Biochemist: The target is CTA2 subfamily 1 protein from Sebaldella, and the binder is a 65-residue minibinder. Here are the two starting sequences.
Target: MLENIKSKKITGKKIRTNNNKIDEIISLWKEVPTLGLSGDIYAVYYNYESDFNGDFDFLIGSENSALKDFADIKEGKYMIWTADSQDAVGSAWQKIWNTELDRAYESDFEVYSQDGSIKIFIGIK
Starting binder: SFDELFAEAIRTLKEIKEADPEEAEELLEEAEELMKEMAKDYPEEFQPVAGHMHLLLEILKEKFQ

Here is the predicted structure of the unmutated complex.
């Protein structure tokens, strides 16, 4: 599903990583219960060096956290995938990677809503 | 503890990257068993990491197909 998304600032904890270091992404997720986040939880991929092969910043946060690191979700067009649970997030990413998309590589994000819904937003040109 | 199982699972997944195909098959099975144990014994603690662990496992499995 395609939508236009307004810009949004998320505050949280940031790491610099890449897709050969998914263990670092997993380790940040393990820390999340200690971060004091409330409301919808955002996971943001941004400041891409290049494309999915390069380094990027990865942040987990919320709209209202007092944490110091920031991610700016860029205004633009996004293709949206839904996962029914956290167990399905991996299969959703596999679908995304097997889909031919003209990705912008500016900001991509996941939203973990309080109602249990999970959406993955992929920025497109 | 969950922390001990998590650390062992992460170490195992990282070792697969450097493994030969026969060693990788054994390490993949070990990682799957650790993930099953975490899901069974520590469901609340495992939930935030489960999706990305499954993703990493699937990426590593494709490397050795």
């Amino acid at each position: 599903m395609l939508e236009n998304i307004k810009s949004k600032k998320i505050t949280g904890k940031k790491i610099r990583t890449n897709n050969n270091k998914i263990d670092e992404i997993i380790s940040l997720w393990k820390e999340v219960p200690t971060l004091g986040l409330s409301g919808d939880i955002y996971a943001v991929y941004y400041n891409y060096e290049s494309d999915f092969n390069g380094d990027f910043d990865f942040l987990i946060g919320s709209e209202n956290s007092a944490l110091k690191d920031f991610a700016d979700i860029k205004e633009g067009k996004y293709m949206i995938w839904t996962a029914d649970s956290q167990d399905a997030v991996g299969s959703a990413w596999q679908k995304i990677w097997n889909t031919e998309l003209d990705r912008a590589y500016e900001s991509d994000f996941e939203v973990y809503s309080q109602d249990g819904s999970i959406k993955i937003f992929i920025g497109i040109k | 503890s969950f922390d001990e199982l998590f650390a062992e699972a992460i170490r195992t997944l990282k070792e697969i990257k450097e493994a030969d195909p026969e060693e990788a098959e054994e390490l993949l099975e070990e990682a799957e068993e650790l993930m099953k144990e975490m899901a069974k014994d520590y469901p609340e603690e495992f939930q935030p990491v489960a999706g990305h662990m499954h993703l990493l496992l699937e990426i590593l499995k494709e490397k050795f197909q």
Everything we say about structure or binding comes from a structure prediction model, and no experiment has tested any of it. Round 1 makes two changes to that starting binder: I16A in helix 1 and I59L in helix 3. Is the pair an upgrade?

Structural biologist: Yes, a predicted upgrade, and a plain one. I16 has no steady contact with the target, and neither does A16. Binder residue 59 lies against target W97 both as isoleucine and as leucine, so the greasy contact is kept in a slightly different shape. Binder K17 loses its salt bridge to target D23 along the way, yet the design still comes out ahead. The contacts don't explain the gain, and the two changes can't be separated. Both are carried forward.

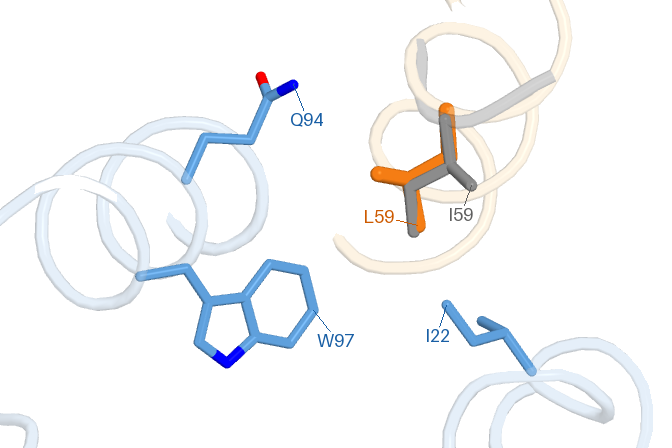
Close-up of I59L, with the old side chain in gray, the new one in orange and target residues I22, Q94 and W97 in blue. Here and below, any dashes link polar atoms that lie close in one sampled model; the text counts only contacts that most of the models share.

Biochemist: Round 2 is F6S, in helix 1. What is the net effect on binding when the best design so far is altered this way?

Structural biologist: A large net loss in predicted binding, so the best design so far stays as it was. F6 sits against target I26 and K30. With serine there, the model no longer places the binder with confidence, so there are no new contacts to read. A likely reason is that serine is small and polar, and can't fill the space a phenylalanine ring covers beside I26.

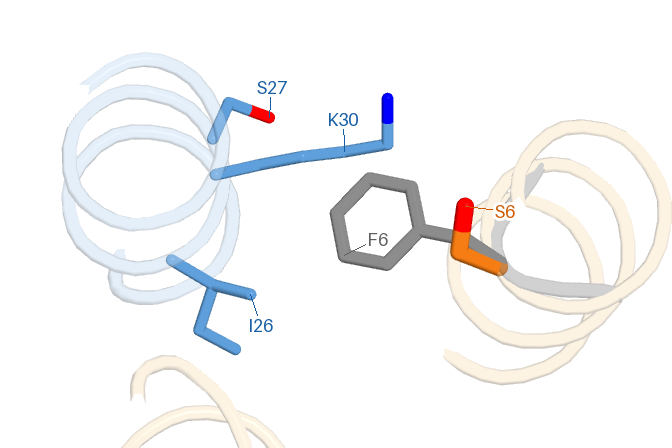
Close-up of F6S, laid onto the earlier design's pose, with target residues I26, S27 and K30.

Biochemist: Round 3 is F2E, near the start of helix 1. Would this variant bind more weakly than the best design so far, or more strongly?

Structural biologist: Much more weakly, according to the prediction, and the change is dropped. F2 lies along target K30. Glutamate might look attractive there, since its negative charge could pair with the lysine, but the model finds no reliable placement for the variant. Presumably the opposite charge doesn't make up for the lost bulk of the ring.

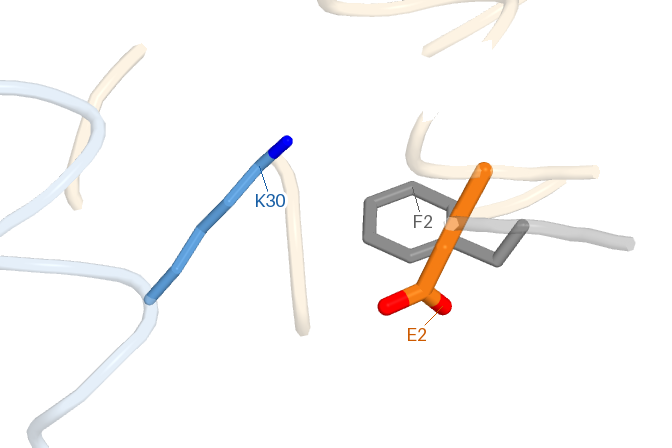
Close-up of F2E, with target residue K30.

Biochemist: Round 4 pairs K17G in helix 1 with L55F in helix 3. Is that an upgrade?

Structural biologist: No, a downgrade, and the predicted drop is large. Before the changes, the K17 side chain hydrogen-bonds to the backbone of target N20, and L55 nestles among target I22, G90, Q94 and W97. Afterwards the binding pose is too uncertain to interpret. Glycine has no side chain to make that hydrogen bond, and phenylalanine may be too big for a spot that leucine already fills. Either could be at fault, and this round can't say which. Neither is kept.

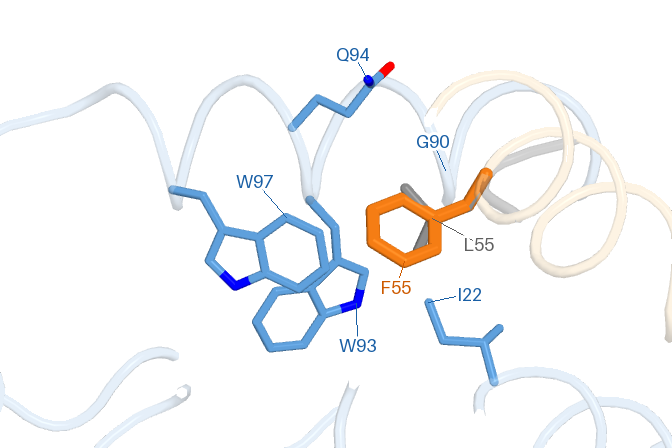
Close-up of L55F, laid onto the earlier design's pose, with target residues I22, G90, W93, Q94 and W97.

Biochemist: Round 5 returns to position 2 with F2A. What is the net effect on binding?

Structural biologist: Another large net loss, as modelled. Alanine brings no charge, only a much smaller side chain, and the confident pose disappears again. Together with F2E, this suggests that the phenylalanine's size matters where it meets target K30. F2 stays.

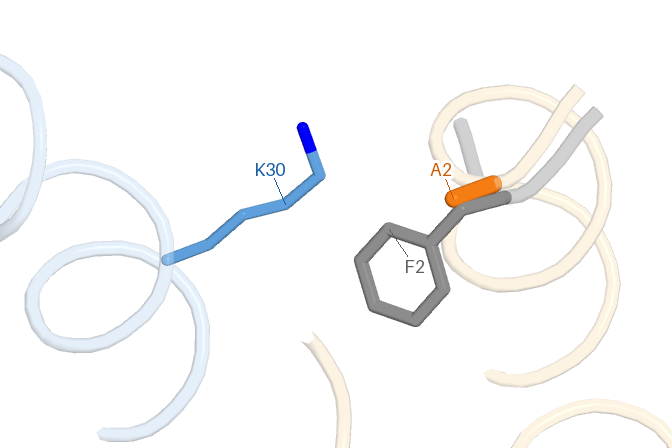
Close-up of F2A, laid onto the earlier design's pose, with target residue K30.

Biochemist: Round 6 is I10L, in the middle of helix 1. Weaker than the best design so far, or stronger?

Structural biologist: Stronger, most likely, by a plain margin. Isoleucine and leucine touch the same two target residues here, D23 and I26. Both side chains are greasy and equal in size, differing only in where they branch. Leucine's shape may suit the site a little better, but the contact list shows no difference that would prove it. I10L joins the best design so far.

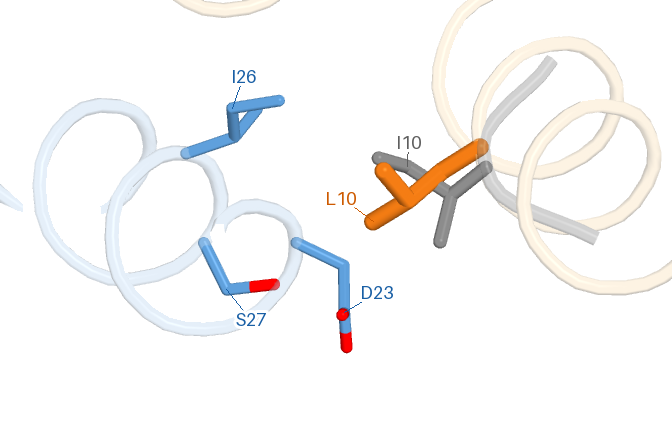
Close-up of I10L, with target residues D23, I26 and S27.

Biochemist: Round 7 makes two changes in helix 3, M53Q and L59M. Is this an upgrade?

Structural biologist: No, the model calls it a downgrade, and a severe one. M53 rests on target I26, and L59 on target W97. With both replaced, no trustworthy pose remains. Glutamine puts a polar group next to greasy I26, which is the easier change to suspect, since methionine is still greasy. But the two were only tried together, so that stays a suspicion. Both are discarded.

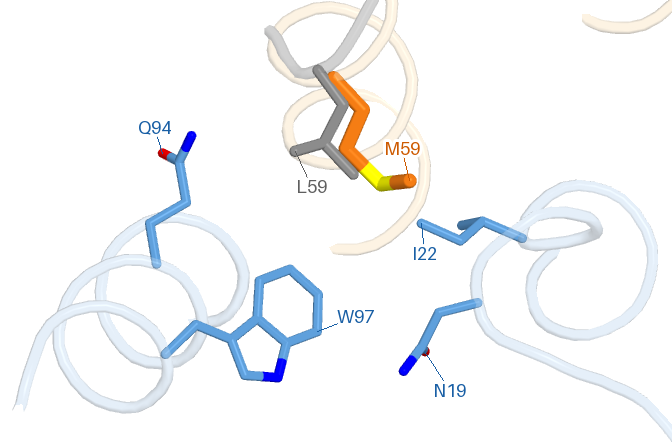
Close-up of L59M, laid onto the earlier design's pose, with target residues N19, I22, Q94 and W97.

Biochemist: Round 8 puts phenylalanine at two positions: D3F in helix 1 and E62F near the end of helix 3. What is the net effect on binding?

Structural biologist: A large net loss, by prediction. D3 forms a salt bridge with target K30, and E62 hydrogen-bonds to target Q94. Phenylalanine can do neither job, as its side chain has no charge and no hydrogen-bonding group. The model loses its confidence in the pose, and the round doesn't show which loss matters more. D3 and E62 both stay.

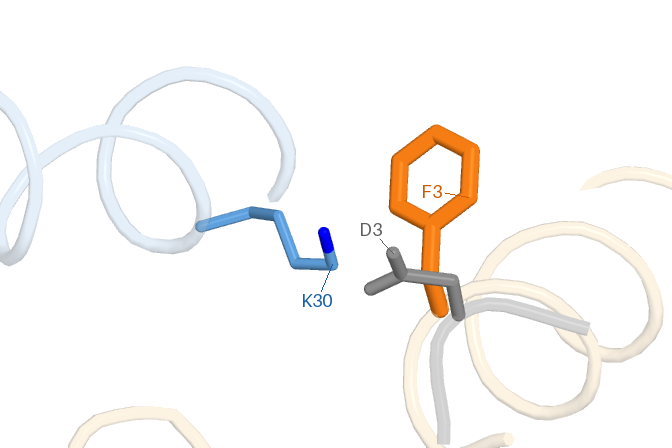
Close-up of D3F, laid onto the earlier design's pose, with target residue K30.

Biochemist: Round 9 combines L10Q in helix 1 with L59Y in helix 3. Would it bind more weakly or more strongly?

Structural biologist: Far more weakly, if the prediction holds. L10 touches target D23 and I26, while L59 covers target W97. Both changes bring polar groups to greasy contacts, which probably hurts, although the share of each is unknown. There is no dependable pose to examine, and the best design so far is unchanged.

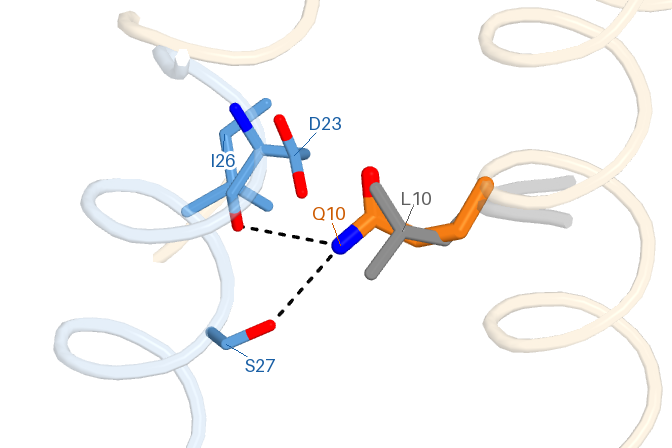
Close-up of L10Q, with target residues D23, I26 and S27.

Biochemist: Round 10 is E29A in helix 2. Is it an upgrade?

Structural biologist: No, more of a sidegrade: predicted binding is about the same. Residue 29 has no steady contact with the target before or after, which fits the flat result. One thing does shift elsewhere: the backbone hydrogen bond between binder G51 and target Q86 is no longer seen, at no visible cost. The change isn't carried forward.

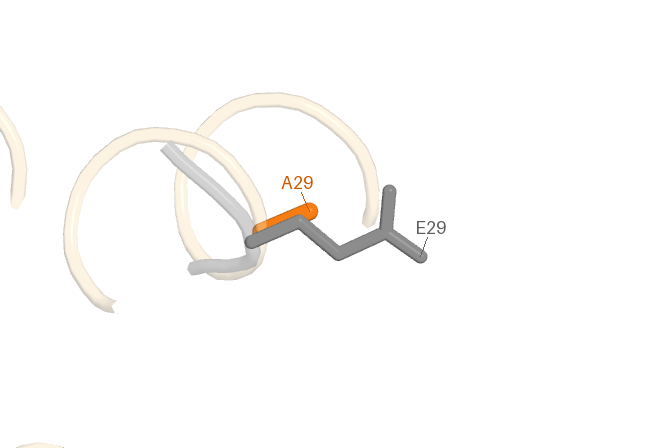
Close-up of E29A, where no target residue is close enough to be drawn.

Biochemist: Round 11 pairs F2H in helix 1 with L56I in helix 3. What is the net effect on binding?

Structural biologist: A large net loss in computed binding. F2 is the residue lying along target K30, and L56 sits among target I22, D23 and I26. Histidine keeps a ring but is smaller and more polar than phenylalanine, so it may be a poor stand-in. Isoleucine is a milder swap, though it can't be cleared, because the pair fails as a unit and leaves no clear pose. Both original residues remain.

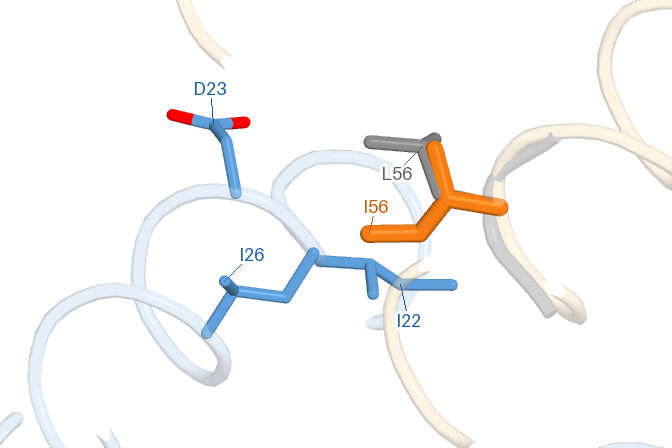
Close-up of L56I, laid onto the earlier design's pose, with target residues I22, D23 and I26.

Biochemist: Round 12 brings in two tyrosines, F6Y in helix 1 and L59Y in helix 3. Weaker or stronger?

Structural biologist: Weaker, most likely, and by a lot. F6Y keeps the ring beside target I26 and K30 but adds a hydroxyl, and L59Y places a bulkier, more polar side chain at target W97. An added polar group could be unwelcome at either spot. The model can't settle on a pose, so the blame stays shared, and neither tyrosine is kept.

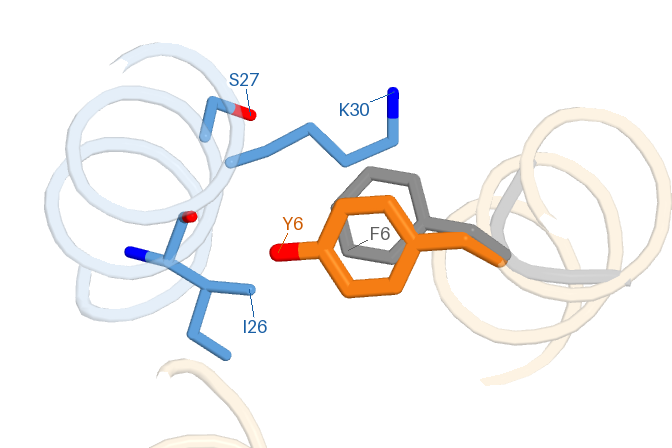
Close-up of F6Y, laid onto the earlier design's pose, with target residues I26, S27 and K30.

Biochemist: Round 13 makes two changes in helix 1, F6G and K17R. Is that an upgrade?

Structural biologist: No, a marked downgrade in the prediction. Glycine removes the whole side chain that covers target I26 and K30, much as serine removed most of it in round 2, so F6G alone could plausibly account for the failure. K17R keeps the positive charge near target N20, but this round can't tell us whether arginine is tolerated. The best design so far keeps F6 and K17.

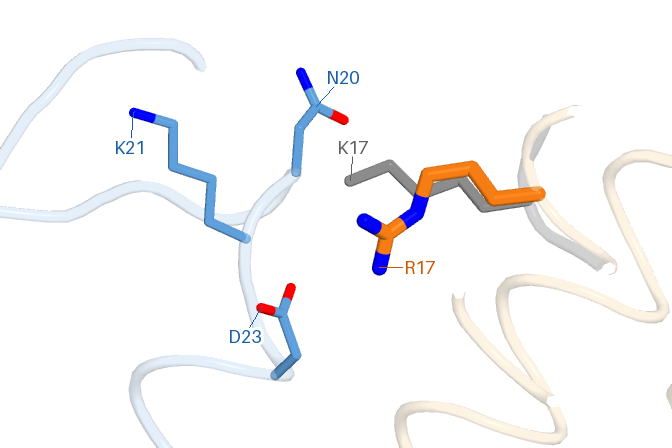
Close-up of K17R, laid onto the earlier design's pose, with target residues N20, K21 and D23.

Biochemist: Round 14 is K14E, also in helix 1. What is the net effect on binding?

Structural biologist: A large net loss, as predicted, but this time there is a pose to inspect. K14 lies against target D23, and E14 still does. The difference is charge: a positive side chain beside a negative one becomes two negatives side by side, and their repulsion is the likely reason. Binder L55 also loses its contact with target Q94. K14 is retained.

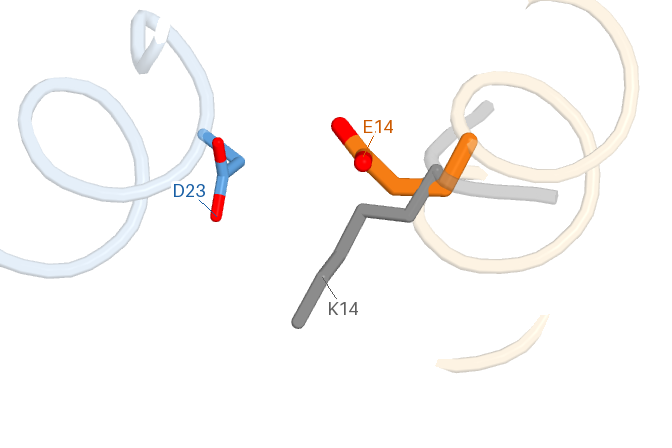
Close-up of K14E, with target residue D23.

Biochemist: Round 15 makes two changes in helix 3, G51P and L56F. Weaker than the best design so far, or stronger?

Structural biologist: Stronger, most likely, and plainly so. G51 shares a backbone hydrogen bond with target Q86. Proline gives that up but rests against target Q86 and V89 instead. F56 touches the same three target residues as L56 did, I22, D23 and I26, with a larger greasy surface. More greasy contact may explain the gain, but the two changes came together and can't be ranked. Both are carried forward.

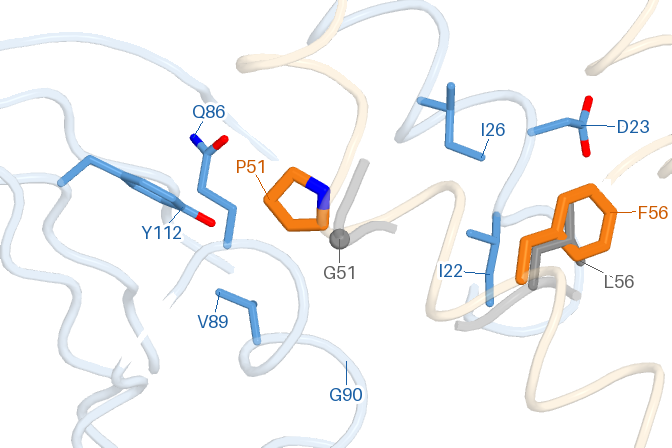
Close-up of L56F and G51P, with target residues I22, D23, I26, Q86, V89, G90 and Y112.

Biochemist: Round 16 is Q47K, at the start of helix 3. Is it an upgrade?

Structural biologist: No, more of a sidegrade, with predicted binding about level. Residue 47 uses its own backbone to hydrogen-bond to target Q86, and its side chain lies against the same residue. Lysine preserves both contacts, which fits the result. Binder L55 loses its touch on target Q94, as in round 14, but here without a clear penalty. Q47 stays.

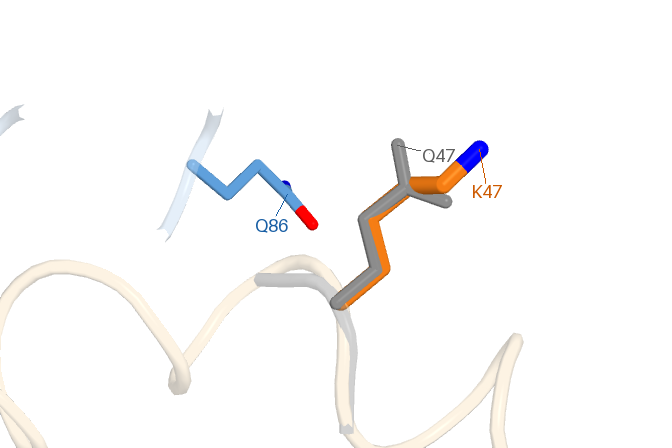
Close-up of Q47K, with target residue Q86.

Biochemist: Round 17 changes V49F and H52L, both in helix 3. What is the net effect on binding?

Structural biologist: A large net loss, going by the model. V49 fits against target I26, W29 and K30. H52 touches I25, I26 and W29, and also hydrogen-bonds to W29 and Y45. Leucine can't form those hydrogen bonds, and phenylalanine may be too large for valine's place. With no confident pose, the two effects can't be told apart, and both changes are dropped.

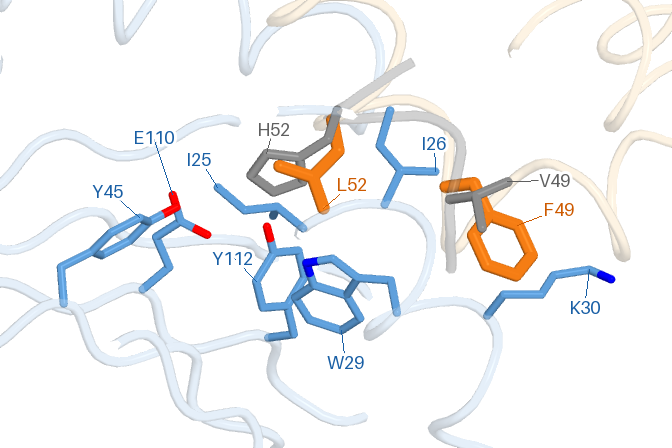
Close-up of H52L and V49F, with target residues I25, I26, W29, K30, Y45, E110 and Y112.

Biochemist: Which design does that leave on top?

Structural biologist: The one from round 15, carrying I16A, I59L, I10L, G51P and L56F. It is predicted to bind far better than the starting design, with a confident interface.
Final binder: SFDELFAEALRTLKEAKEADPEEAEELLEEAEELMKEMAKDYPEEFQPVAPHMHLFLELLKEKFQ

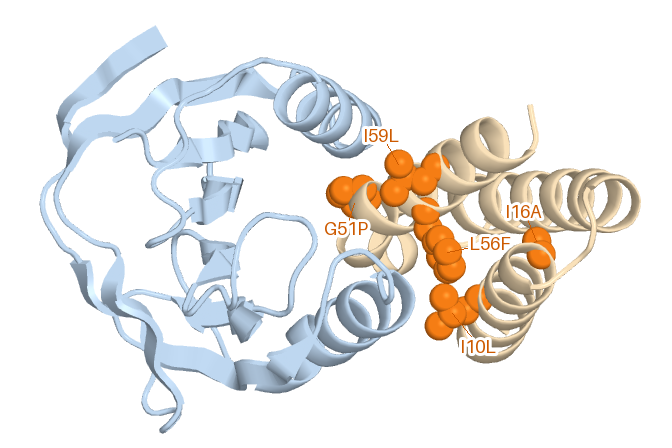
The whole final complex, with the target in pale blue, the binder in pale orange and the side chains that differ from the start as orange spheres.

Biochemist: So what does this target want from a binder?

Structural biologist: The predictions favor two helices, 1 and 3, laying greasy side chains over target I22, I26 and W97, with polar contacts around them. In helix 1, keep phenylalanine at 2 and 6. Glutamate and alanine each fail alone at 2, as does serine at 6. Leucine does best at 10. In helix 3, the model favors leucine at 55 and 59, methionine at 53, and proline at 51 with phenylalanine at 56, though that last pair is untested separately.

Biochemist: And the polar positions?

Structural biologist: Match the target's charges. Keep a positive residue at 14, beside target D23, since glutamate there fails on its own. D3 facing target K30, K17 at N20, H52 at W29 and Y45, and E62 at Q94 all look worth keeping, but each was changed only alongside another residue, so that advice is softer. Positions 29 and 47 appear tolerant of the one change tried at each. Above all, avoid shrinking the phenylalanines at 2 and 6 or placing negative charge beside D23, and be wary of polar groups at the greasy contacts.